# Antibody Fv variants against a bacterial HNH nuclease domain-containing protein

Target sequence: MAFSEETIQQVWEKATPVAGNDPAVWRQDQCKAWIGRRFYGNRNSEYGWEIDHIVPVSKGGTDNLSNLRPLQWDNNASRQNDRLVCKITASGTHNTEK

Starting Fv, with heavy chain (HC) and light chain (LC) each numbered sequentially: VH: EVQLQQSGPVLVKPGASVKISCKASGYGFTLLIIHWVRQSNGKSLEWIGRINARNGETSYKHNFKDKASLTVDKSSSTAYMELHSLTSEDSAVYYCARTHFRYWGQGTTLTVSS VL: QAVVTQESALTTSPGETVTLTCRSSTGAITENSEVNWVQEKPDHLFTGLIAGTLDAFPGVPARFSGSLIGDKAALTITGAQTEDEAIYFCALEEGDVTVFGGGTKLTVL

The two are predicted to dock like this:
């Protein structure tokens, strides 16, 4: 199910601000990959990000904000054994493979 | 640092084909969309097409669909553009650029001369 | 297909604010449009400044900003510097193709 704009914004606000950058525009996911607010759902950008369920829906995870996190899309796709495997991270002002 | 390194200048005769390379360094090649753009003397930039480095999907400007063929080699982090049936009108500097046009290659000069 | 129109040339002075615009023949540019702004410095040195119409990349000098003005995309340089003298292109994505504007030559005197 698609998330509301309110939920997308609330999840965005869980991402880490970076000094010297506008936190409404640029943040980092928990892997420290750069994400851009306006690139939500955009897998054609290296700054694209998605909402991940910390506990998967298939295992009873809910859409409560406490169970949602922002992840760069390739970090979201690289989950192994329900564990986050950080593939993408920052190198200075751009993303790179870890 | 992020770099896109292009192959060197090429001089060919009309009717030839040429393959220009664009090697990405600085990691994350499979995150990239690689765009190809040319600039002729006295002209603005012309977008030729793009390729998704992850899955090889391409898009071309209509007038380049039969002129250009875009490929990638993930193992070498290199994108390629092959140009076919060259004429003098194809003489230009050809650039690769990554997603959002943030970083560009240094350009490859193509001269088509009889 | 779209025609993307930019001012051919603008002149400004160090410290002044200057705004470059980018218009599409096919309709208004909106916040949902994908416009990228690219700077060409002498000797064909190309660098992207703005993605997604509004978003200067991390590390781009703060004086550069993207915006919408009416039905056009805009690049504003707040407090122009002599090193900002360059040609500025906008690139509009429509569907799966991209169209470049003709470029604006900015002179900083």
């Amino acid at each position: 199910m698609a998330f509301s704009e309110e939920t997308i914004q609330q999840v965005w606000e869980k991402a880490t601000p970076v000094a010297g950058n506008d936190p409404a525009v640029w943040r980092q996911d928990q892997c420290k990959a750069w994400i851009g607010r306006r690139f939500y759902g955009n897998r054609n950008s290296e700054y694209g990000w998605e909402i991940d369920h910390i506990v998967p829906v298939s295992k009873g995870g809910t859409d409560n904000l406490s169970n949602l996190r922002p992840l760069q899309w390739d970090n979201n796709a690289s989950r192994q054994n329900d564990r986050l495997v950080c593939k993408i991270t920052a190198s200075g002002t751009h993303n790179t493979e870890k | 640092e992020v770099q896109l390194q292009q192959s060197g200048p090429v001089l060919v005769k009309p009717g030839a084909s040429v393959k220009i390379s664009c090697k990405a360094s600085g990691y994350g090649f499979t995150l990239l969309i690689i765009h190809w753009v040319r600039q002729s003397n006295g002209k603005s930039l012309e977008w030729i097409g793009r390729i998704n480095a992850r899955n090889g999907e391409t898009s071309y400007k209509h007038n380049f669909k039969d002129k250009a063929s875009l490929t990638v080699d993930k193992s070498s982090s290199t994108a390629y553009m092959e140009l076919h049936s060259l004429t003098s009108e194809d003489s230009a500097v050809y650039y690769c650029a990554r997603t959002h046009f943030r970083y560009w290659g240094q350009g490859t000069t193509l001269t088509v001369s009889s | 297909q779209a025609v993307v129109t930019q001012e051919s040339a603008l002149t400004t002075s160090p410290g002044e604010t200057v705004t470059l615009t980018c218009r599409s023949s096919t309709g208004a540019i909106t916040e949902n449009s994908e416009v990228n702004w690219v700077q060409e410095k002498p000797d064909h040195l190309f660098t992207g400044l703005i993605a997604g119409t509004l978003d200067a990349f991390p590390g781009v000098p703060a004086r550069f900003s993207g915006s919408l003005i009416g039905d056009k995309a805009a690049l504003t340089i707040t407090g122009a510097q002599t090193e900002d003298e360059a040609i500025y292109f906008c690139a509009l994505e429509e569907g799966d193709v991209t169209v470049f504007g003709g470029g604006t030559k900015l002179t900083v005197l």

All structures and binding effects described here were computed, not measured.

## LC CDR-L2 at Trp26, Arg38 and Tyr47

The starting Fv served as the baseline until a mutant outperformed it. LC D55R replaced an aspartate that lay against target Val25 and Trp26 and formed a salt bridge with Arg38. The calculation strongly disfavored the swap. No reliable pose emerged, but turning a charge pair into two neighboring positive charges was a plausible cause.

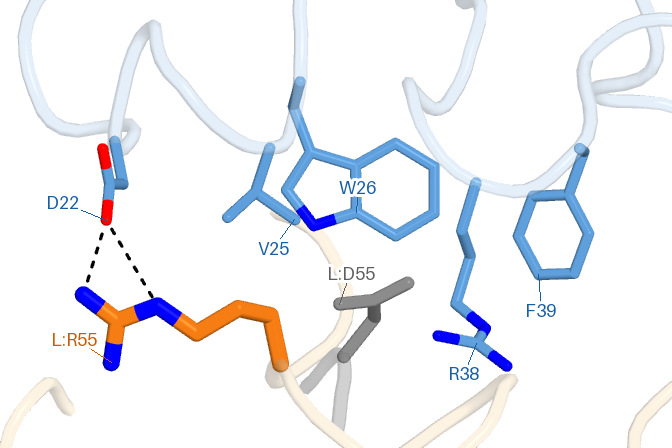
LC D55R near target Val25, Trp26 and Arg38, with the old side chain gray, the new one orange and target residues blue. These views use one predicted model apiece and draw its polar contacts as dashes; a bond that most other predictions lack is treated as absent in the text.

LC F57R exchanged a phenylalanine that rested on target Tyr47. This mutant was also strongly disfavored, and its binding mode was uncertain. A charged, flexible side chain probably suited this aromatic surface poorly.

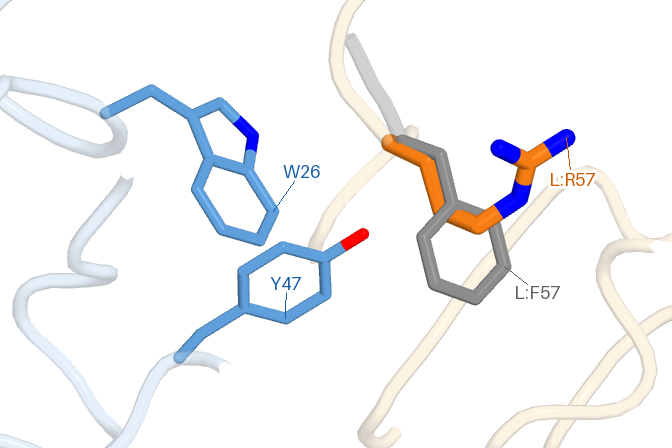
LC F57R beside target Trp26 and Tyr47.

## HC CDR-H3 and CDR-H1

HC R102K altered an arginine that hydrogen-bonded to target Tyr47 and to both the side chain and backbone of Thr93. The swap was disfavored by the calculation. Lysine kept the charge but lost the bond to the Thr93 side chain, suggesting that arginine's broad guanidinium group bridged these partners better than an amine.

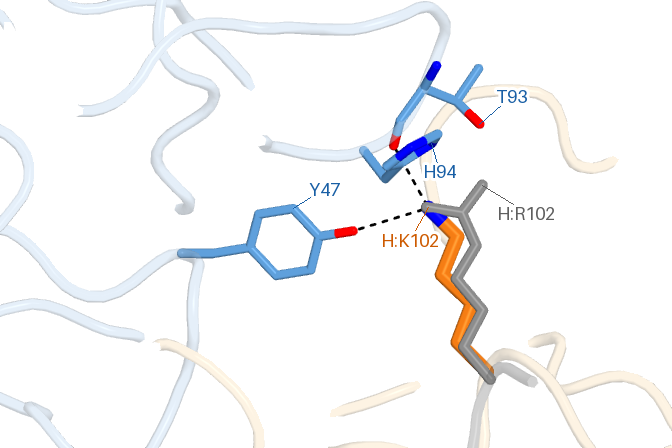
HC R102K with target Tyr47, Thr93 and His94.

HC L31I changed a leucine nestled among target Glu46, Trp73, Asp74 and Ile88. The calculation favored it, and it became the baseline. Isoleucine touched the same residues, while LC Phe57 gained contact with target Trp26. The β-branched shape may have fitted better, although the local contacts offered no explanation.

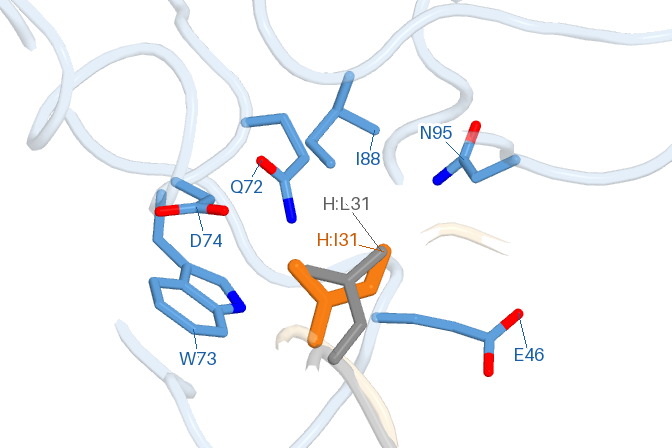
HC L31I among target Glu46, Trp73, Asp74 and Ile88.

## CDR-H1 and the light-chain loops

HC I31L with LC N32S/F57L restored the original leucine, changed an asparagine with no persistent target contact, and replaced the ring lying on target Trp26 and Tyr47. The combination was strongly disfavored. LC Leu57 kept only Trp26, and HC Arg102 lost its bonds to Tyr47 and the Thr93 backbone. Those losses and the reversal of a favored swap probably both contributed.

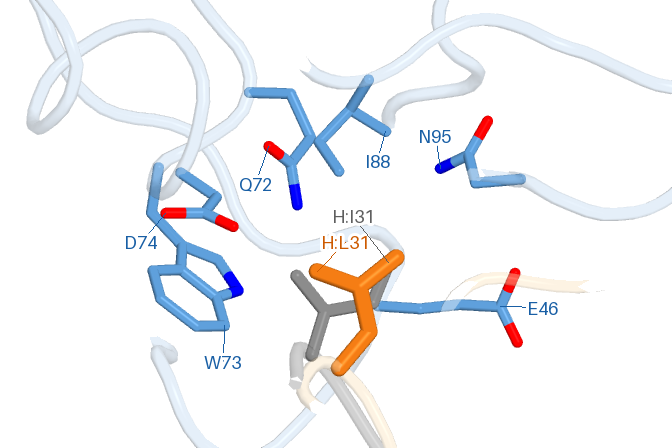
HC I31L with target Glu46, Trp73, Asp74, Ile88 and Asn95.

HC G28L/I33L with LC F57L changed a glycine that grazed target Ile88, Thr96 and Glu97, an isoleucine on Asn44, and the same phenylalanine. The calculation weighed heavily against this mutant. HC Leu28 reached Lys87 and Glu97, but HC Leu33 drew back from Asn44, and both LC Leu57 and HC Arg102 lacked their Tyr47 interactions. The cost could not be assigned to one swap.

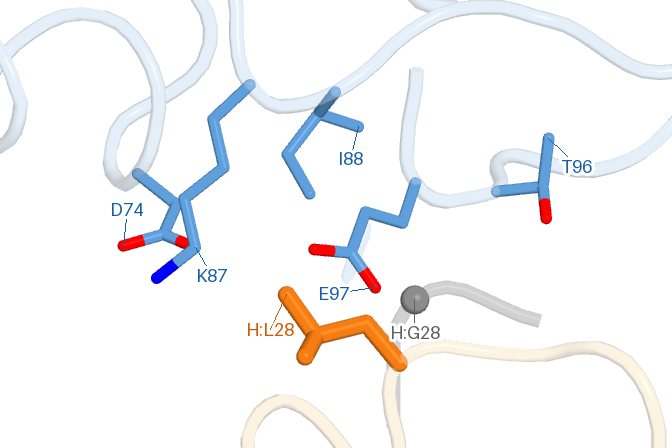
HC G28L near target Lys87, Ile88, Thr96 and Glu97.

LC F57L alone isolated the removal of the ring from target Trp26 and Tyr47. It was disfavored, though less severely than either combination. Leucine again missed Tyr47, and HC Arg102 lost its bonds to Tyr47 and Thr93. The phenyl ring thus appeared to support a polar network on the other antibody chain.

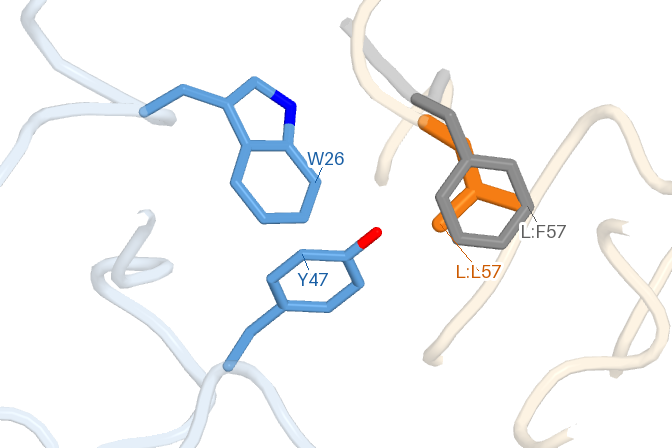
LC F57L beside target Trp26 and Tyr47.

## Heavy-chain loops from Glu46 to Glu97

HC R54P/T99D/R102K replaced an arginine that lay on target Trp73 and paired with Asp74, a threonine skimming Asn44, Ser45 and Glu46, and the arginine bridging Tyr47 and Thr93. It was strongly disfavored by the calculation. The pose shifted, HC Pro54 made no lasting contact, and HC Ile31 lost Glu46, Trp73 and Asp74. HC Asp99 bonded to Tyr47 but sat near Glu46, so repulsion may have compounded the lost salt bridge and the previously disfavored lysine.

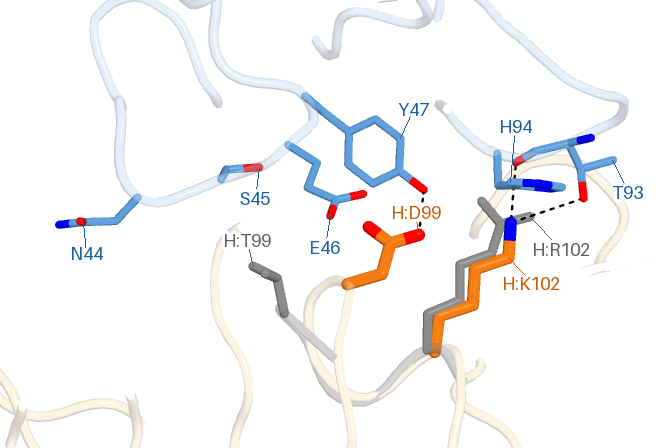
HC T99D/R102K with target Ser45, Glu46, Tyr47 and Thr93.

HC G28L alone added a side chain where glycine had only brushed target Ile88, Thr96 and Glu97. This swap was favored and joined HC L31I in the baseline. Leucine settled against Asn95 and Thr96, and HC Tyr27 gained contact with Lys87 and a hydrogen bond to Asp74. The added packing apparently outweighed the loss of HC Val2 from His94 and of the HC Gly26 bond to Thr96. The earlier combination containing this swap had therefore probably suffered from its other changes.

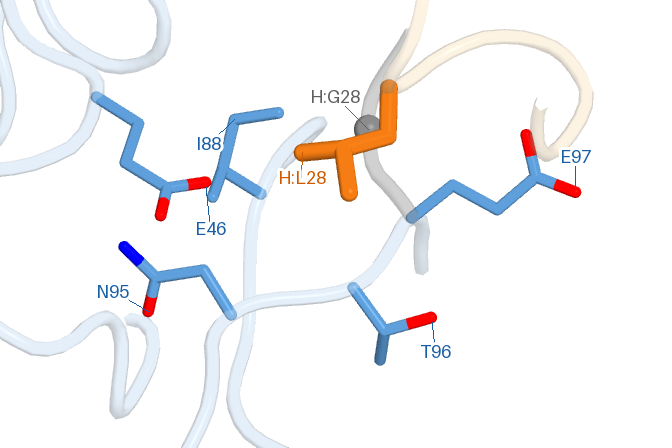
HC G28L near target Ile88, Asn95, Thr96 and Glu97.

HC R102T shortened the residue bonded to target Tyr47 and the Thr93 backbone. The calculation strongly disfavored it. Threonine made no stable contact, presumably for lack of reach, and HC Tyr27 lost Asp74 and Lys87.

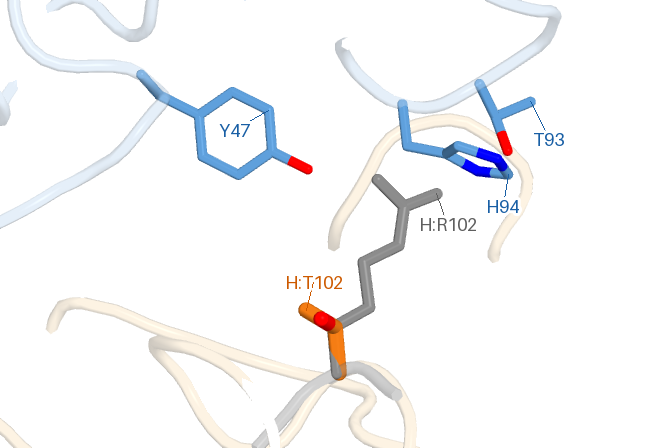
HC R102T with target Tyr47, Thr93 and His94.

## CDR-L2 and CDR-H1

LC G52E/D55Y/A56F changed a glycine and an alanine whose backbones bonded to target Arg38 and Trp26, respectively, along with the aspartate that paired with Arg38. The mutant was strongly disfavored. LC Glu52 formed a new salt bridge with Arg38 but lost the backbone bond, Tyr55 gave up the original salt bridge and Trp26, and Phe56 kept its backbone bond. HC Tyr27 also left Asp74 and Lys87. The enlarged side chains may together have crowded the loop.

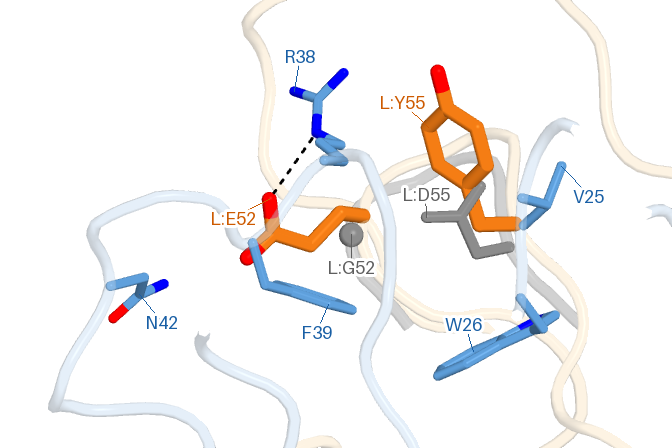
LC G52E/D55Y with target Val25, Trp26, Arg38 and Phe39.

LC F57L, now on the baseline carrying HC Leu28, again removed the ring from target Trp26 and Tyr47. Here the calculation disfavored it strongly. Leucine retained only Trp26, and HC Tyr27 lost Asp74 and Lys87, reinforcing the inference that an aromatic ring helped seat the Fv.

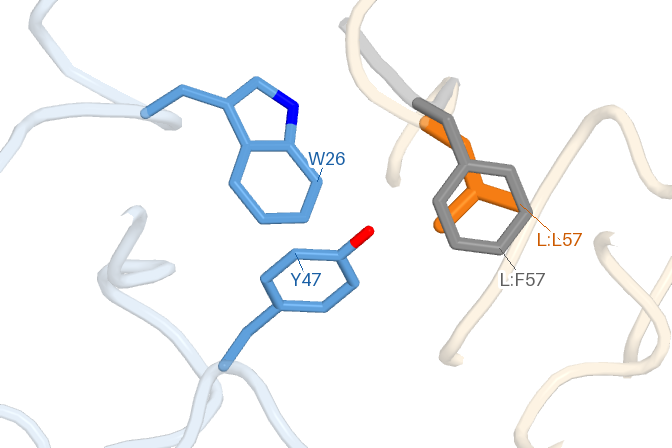
LC F57L next to target Trp26 and Tyr47.

HC I31T with LC G52Y/P58I altered the isoleucine in the target's Trp73 patch, the glycine bonded to Arg38, and a proline lying on Trp26, Trp34 and Thr93. This set was strongly disfavored. LC Ile58 preserved the proline's contacts and LC Tyr52 added Phe39, but HC Thr31 held only Trp73, and HC Tyr27 again lost Asp74 and Lys87. The smaller, more polar threonine was a likely contributor, though it was not tested alone.

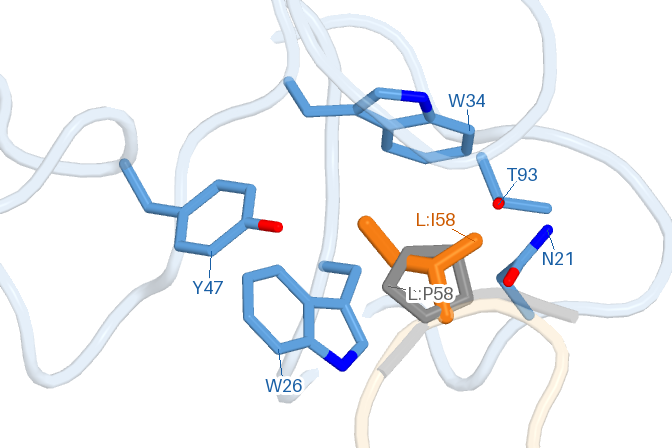
LC P58I near target Trp26, Trp34, Tyr47 and Thr93.

HC G26A/Y27K with LC P58M replaced a glycine at the fringe of target Glu97, a tyrosine touching Asp74, Lys87, Ile88 and Glu97, and the proline on Trp26, Trp34 and Thr93. The calculation favored this mutant, and all three swaps entered the baseline. HC Ala26 made no regular contact and HC Lys27 touched only Glu97, while LC Met58 extended the proline's footprint to Tyr47. HC Leu28 also gained Ile88, and HC Thr99 bonded to Glu46. Methionine's flexible reach and lysine's charge near Glu97 may have helped, but their effects were not separated.

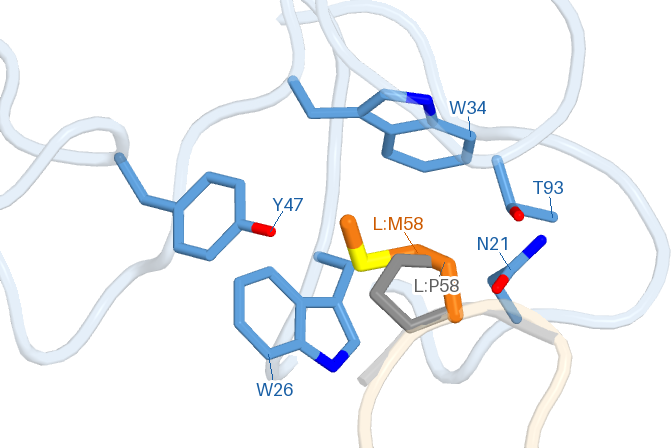
LC P58M among target Trp26, Trp34, Tyr47 and Thr93.

## CDR-H3 and CDR-L2 around Tyr47 and Arg38

HC R102Q put a neutral amide in place of the arginine bonded to target Tyr47 and Thr93. It was strongly disfavored by the calculation. Glutamine still bonded to Tyr47 and the Thr93 backbone, but not to the Thr93 side chain. LC Phe57 lost Tyr47 and HC Thr99 lost its bond to Glu46, suggesting that arginine also helped organize the surrounding interface.

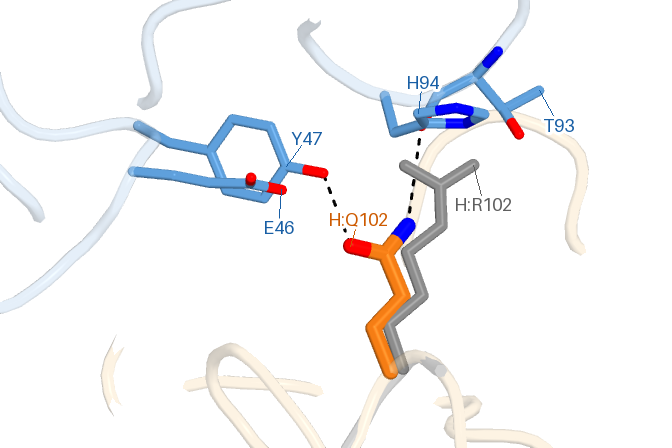
HC R102Q with target Glu46, Tyr47 and Thr93.

HC T30A/Y103L with LC F57M changed a threonine marginally touching target Trp73 and Lys87, a tyrosine hydrogen-bonded to His94, and the phenylalanine on Trp26 and Tyr47. The calculation came out strongly against it. HC Ala30 made no sustained contact, HC Leu103 touched His94 without a hydrogen bond, and LC Met57 only grazed Trp26. HC Thr99 also left Glu46 and Tyr47. Removal of the LC ring probably accounted for part of the penalty.

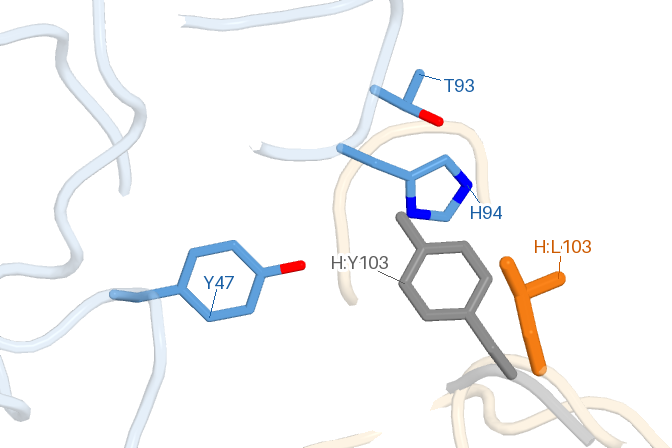
HC Y103L near target Tyr47, Thr93 and His94.

HC R102H with LC G52S/L54S replaced the arginine bridging target Tyr47 and Thr93, the glycine bonded to Arg38, and a leucine in slight contact with Arg38. This mutant was strongly disfavored. LC Ser54 bonded to Arg38, while LC Ser52 traded its backbone bond for contact with Phe39. HC His102 kept Tyr47 but lost Thr93, making it the likeliest cause given the other swaps at that position.

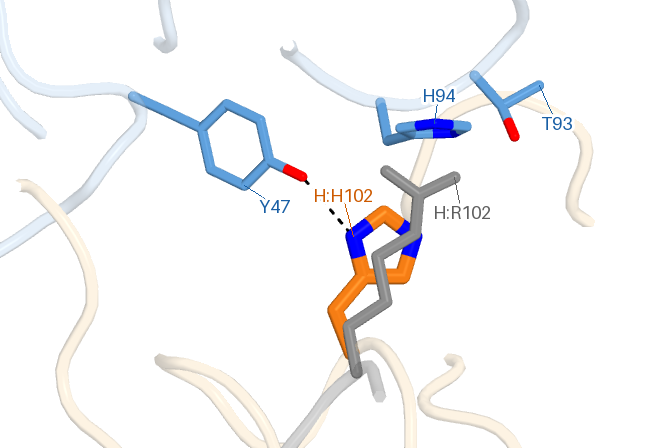
HC R102H with target Tyr47, Thr93 and His94.

LC G52S alone added a small polar side chain to the residue whose backbone bonded to target Arg38. The calculation was essentially indifferent, and the baseline stood. Serine kept the backbone bond, added another to Arg38 and touched Phe39, so extra contacts did not ensure a predicted gain. The preceding penalty probably came from the accompanying swaps.

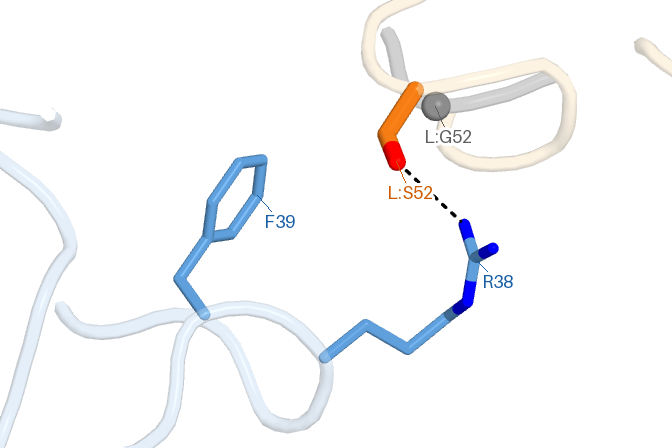
LC G52S beside target Arg38 and Phe39.

## The resulting interface

The best design carried HC G26A/Y27K/G28L/L31I and LC P58M. It was strongly favored over the starting Fv, and its interface was predicted with confidence.

Final sequence: VH: EVQLQQSGPVLVKPGASVKISCKASAKLFTILIIHWVRQSNGKSLEWIGRINARNGETSYKHNFKDKASLTVDKSSSTAYMELHSLTSEDSAVYYCARTHFRYWGQGTTLTVSS VL: QAVVTQESALTTSPGETVTLTCRSSTGAITENSEVNWVQEKPDHLFTGLIAGTLDAFMGVPARFSGSLIGDKAALTITGAQTEDEAIYFCALEEGDVTVFGGGTKLTVL

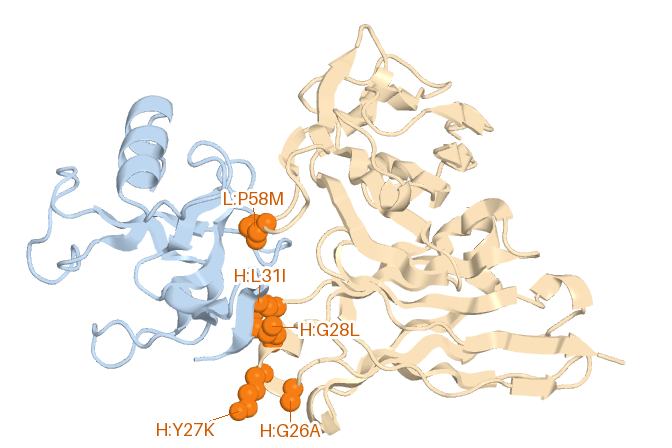
The final complex, with the target pale blue, the Fv pale orange and side chains that differ from the start as orange spheres.

The predictions favored an aromatic ring at LC 57 and arginine at HC 102, working together around target Tyr47 and Thr93. Every mutant replacing either was disfavored, even with similar hydrophobicity or charge. They also favored aliphatic packing in CDR-H1: isoleucine at HC 31 against Trp73 and Ile88, and leucine at HC 28 against Ile88 and Thr96. LC Met58, spanning Trp26, Trp34 and Tyr47, was supported only together with HC Ala26 and Lys27.

Charge complementarity completed the modelled interface. Target Arg38 lay near acidic LC Asp55 and paired with LC Glu34, while target Glu46 paired with HC Arg98, although neither of those final salt bridges was tested directly. LC 52 tolerated glycine or serine. The predictions argued against positive charge at LC 55 and, on evidence from combined swaps only, against an acid at HC 99, threonine at HC 31 and several bulky additions to CDR-L2 at once.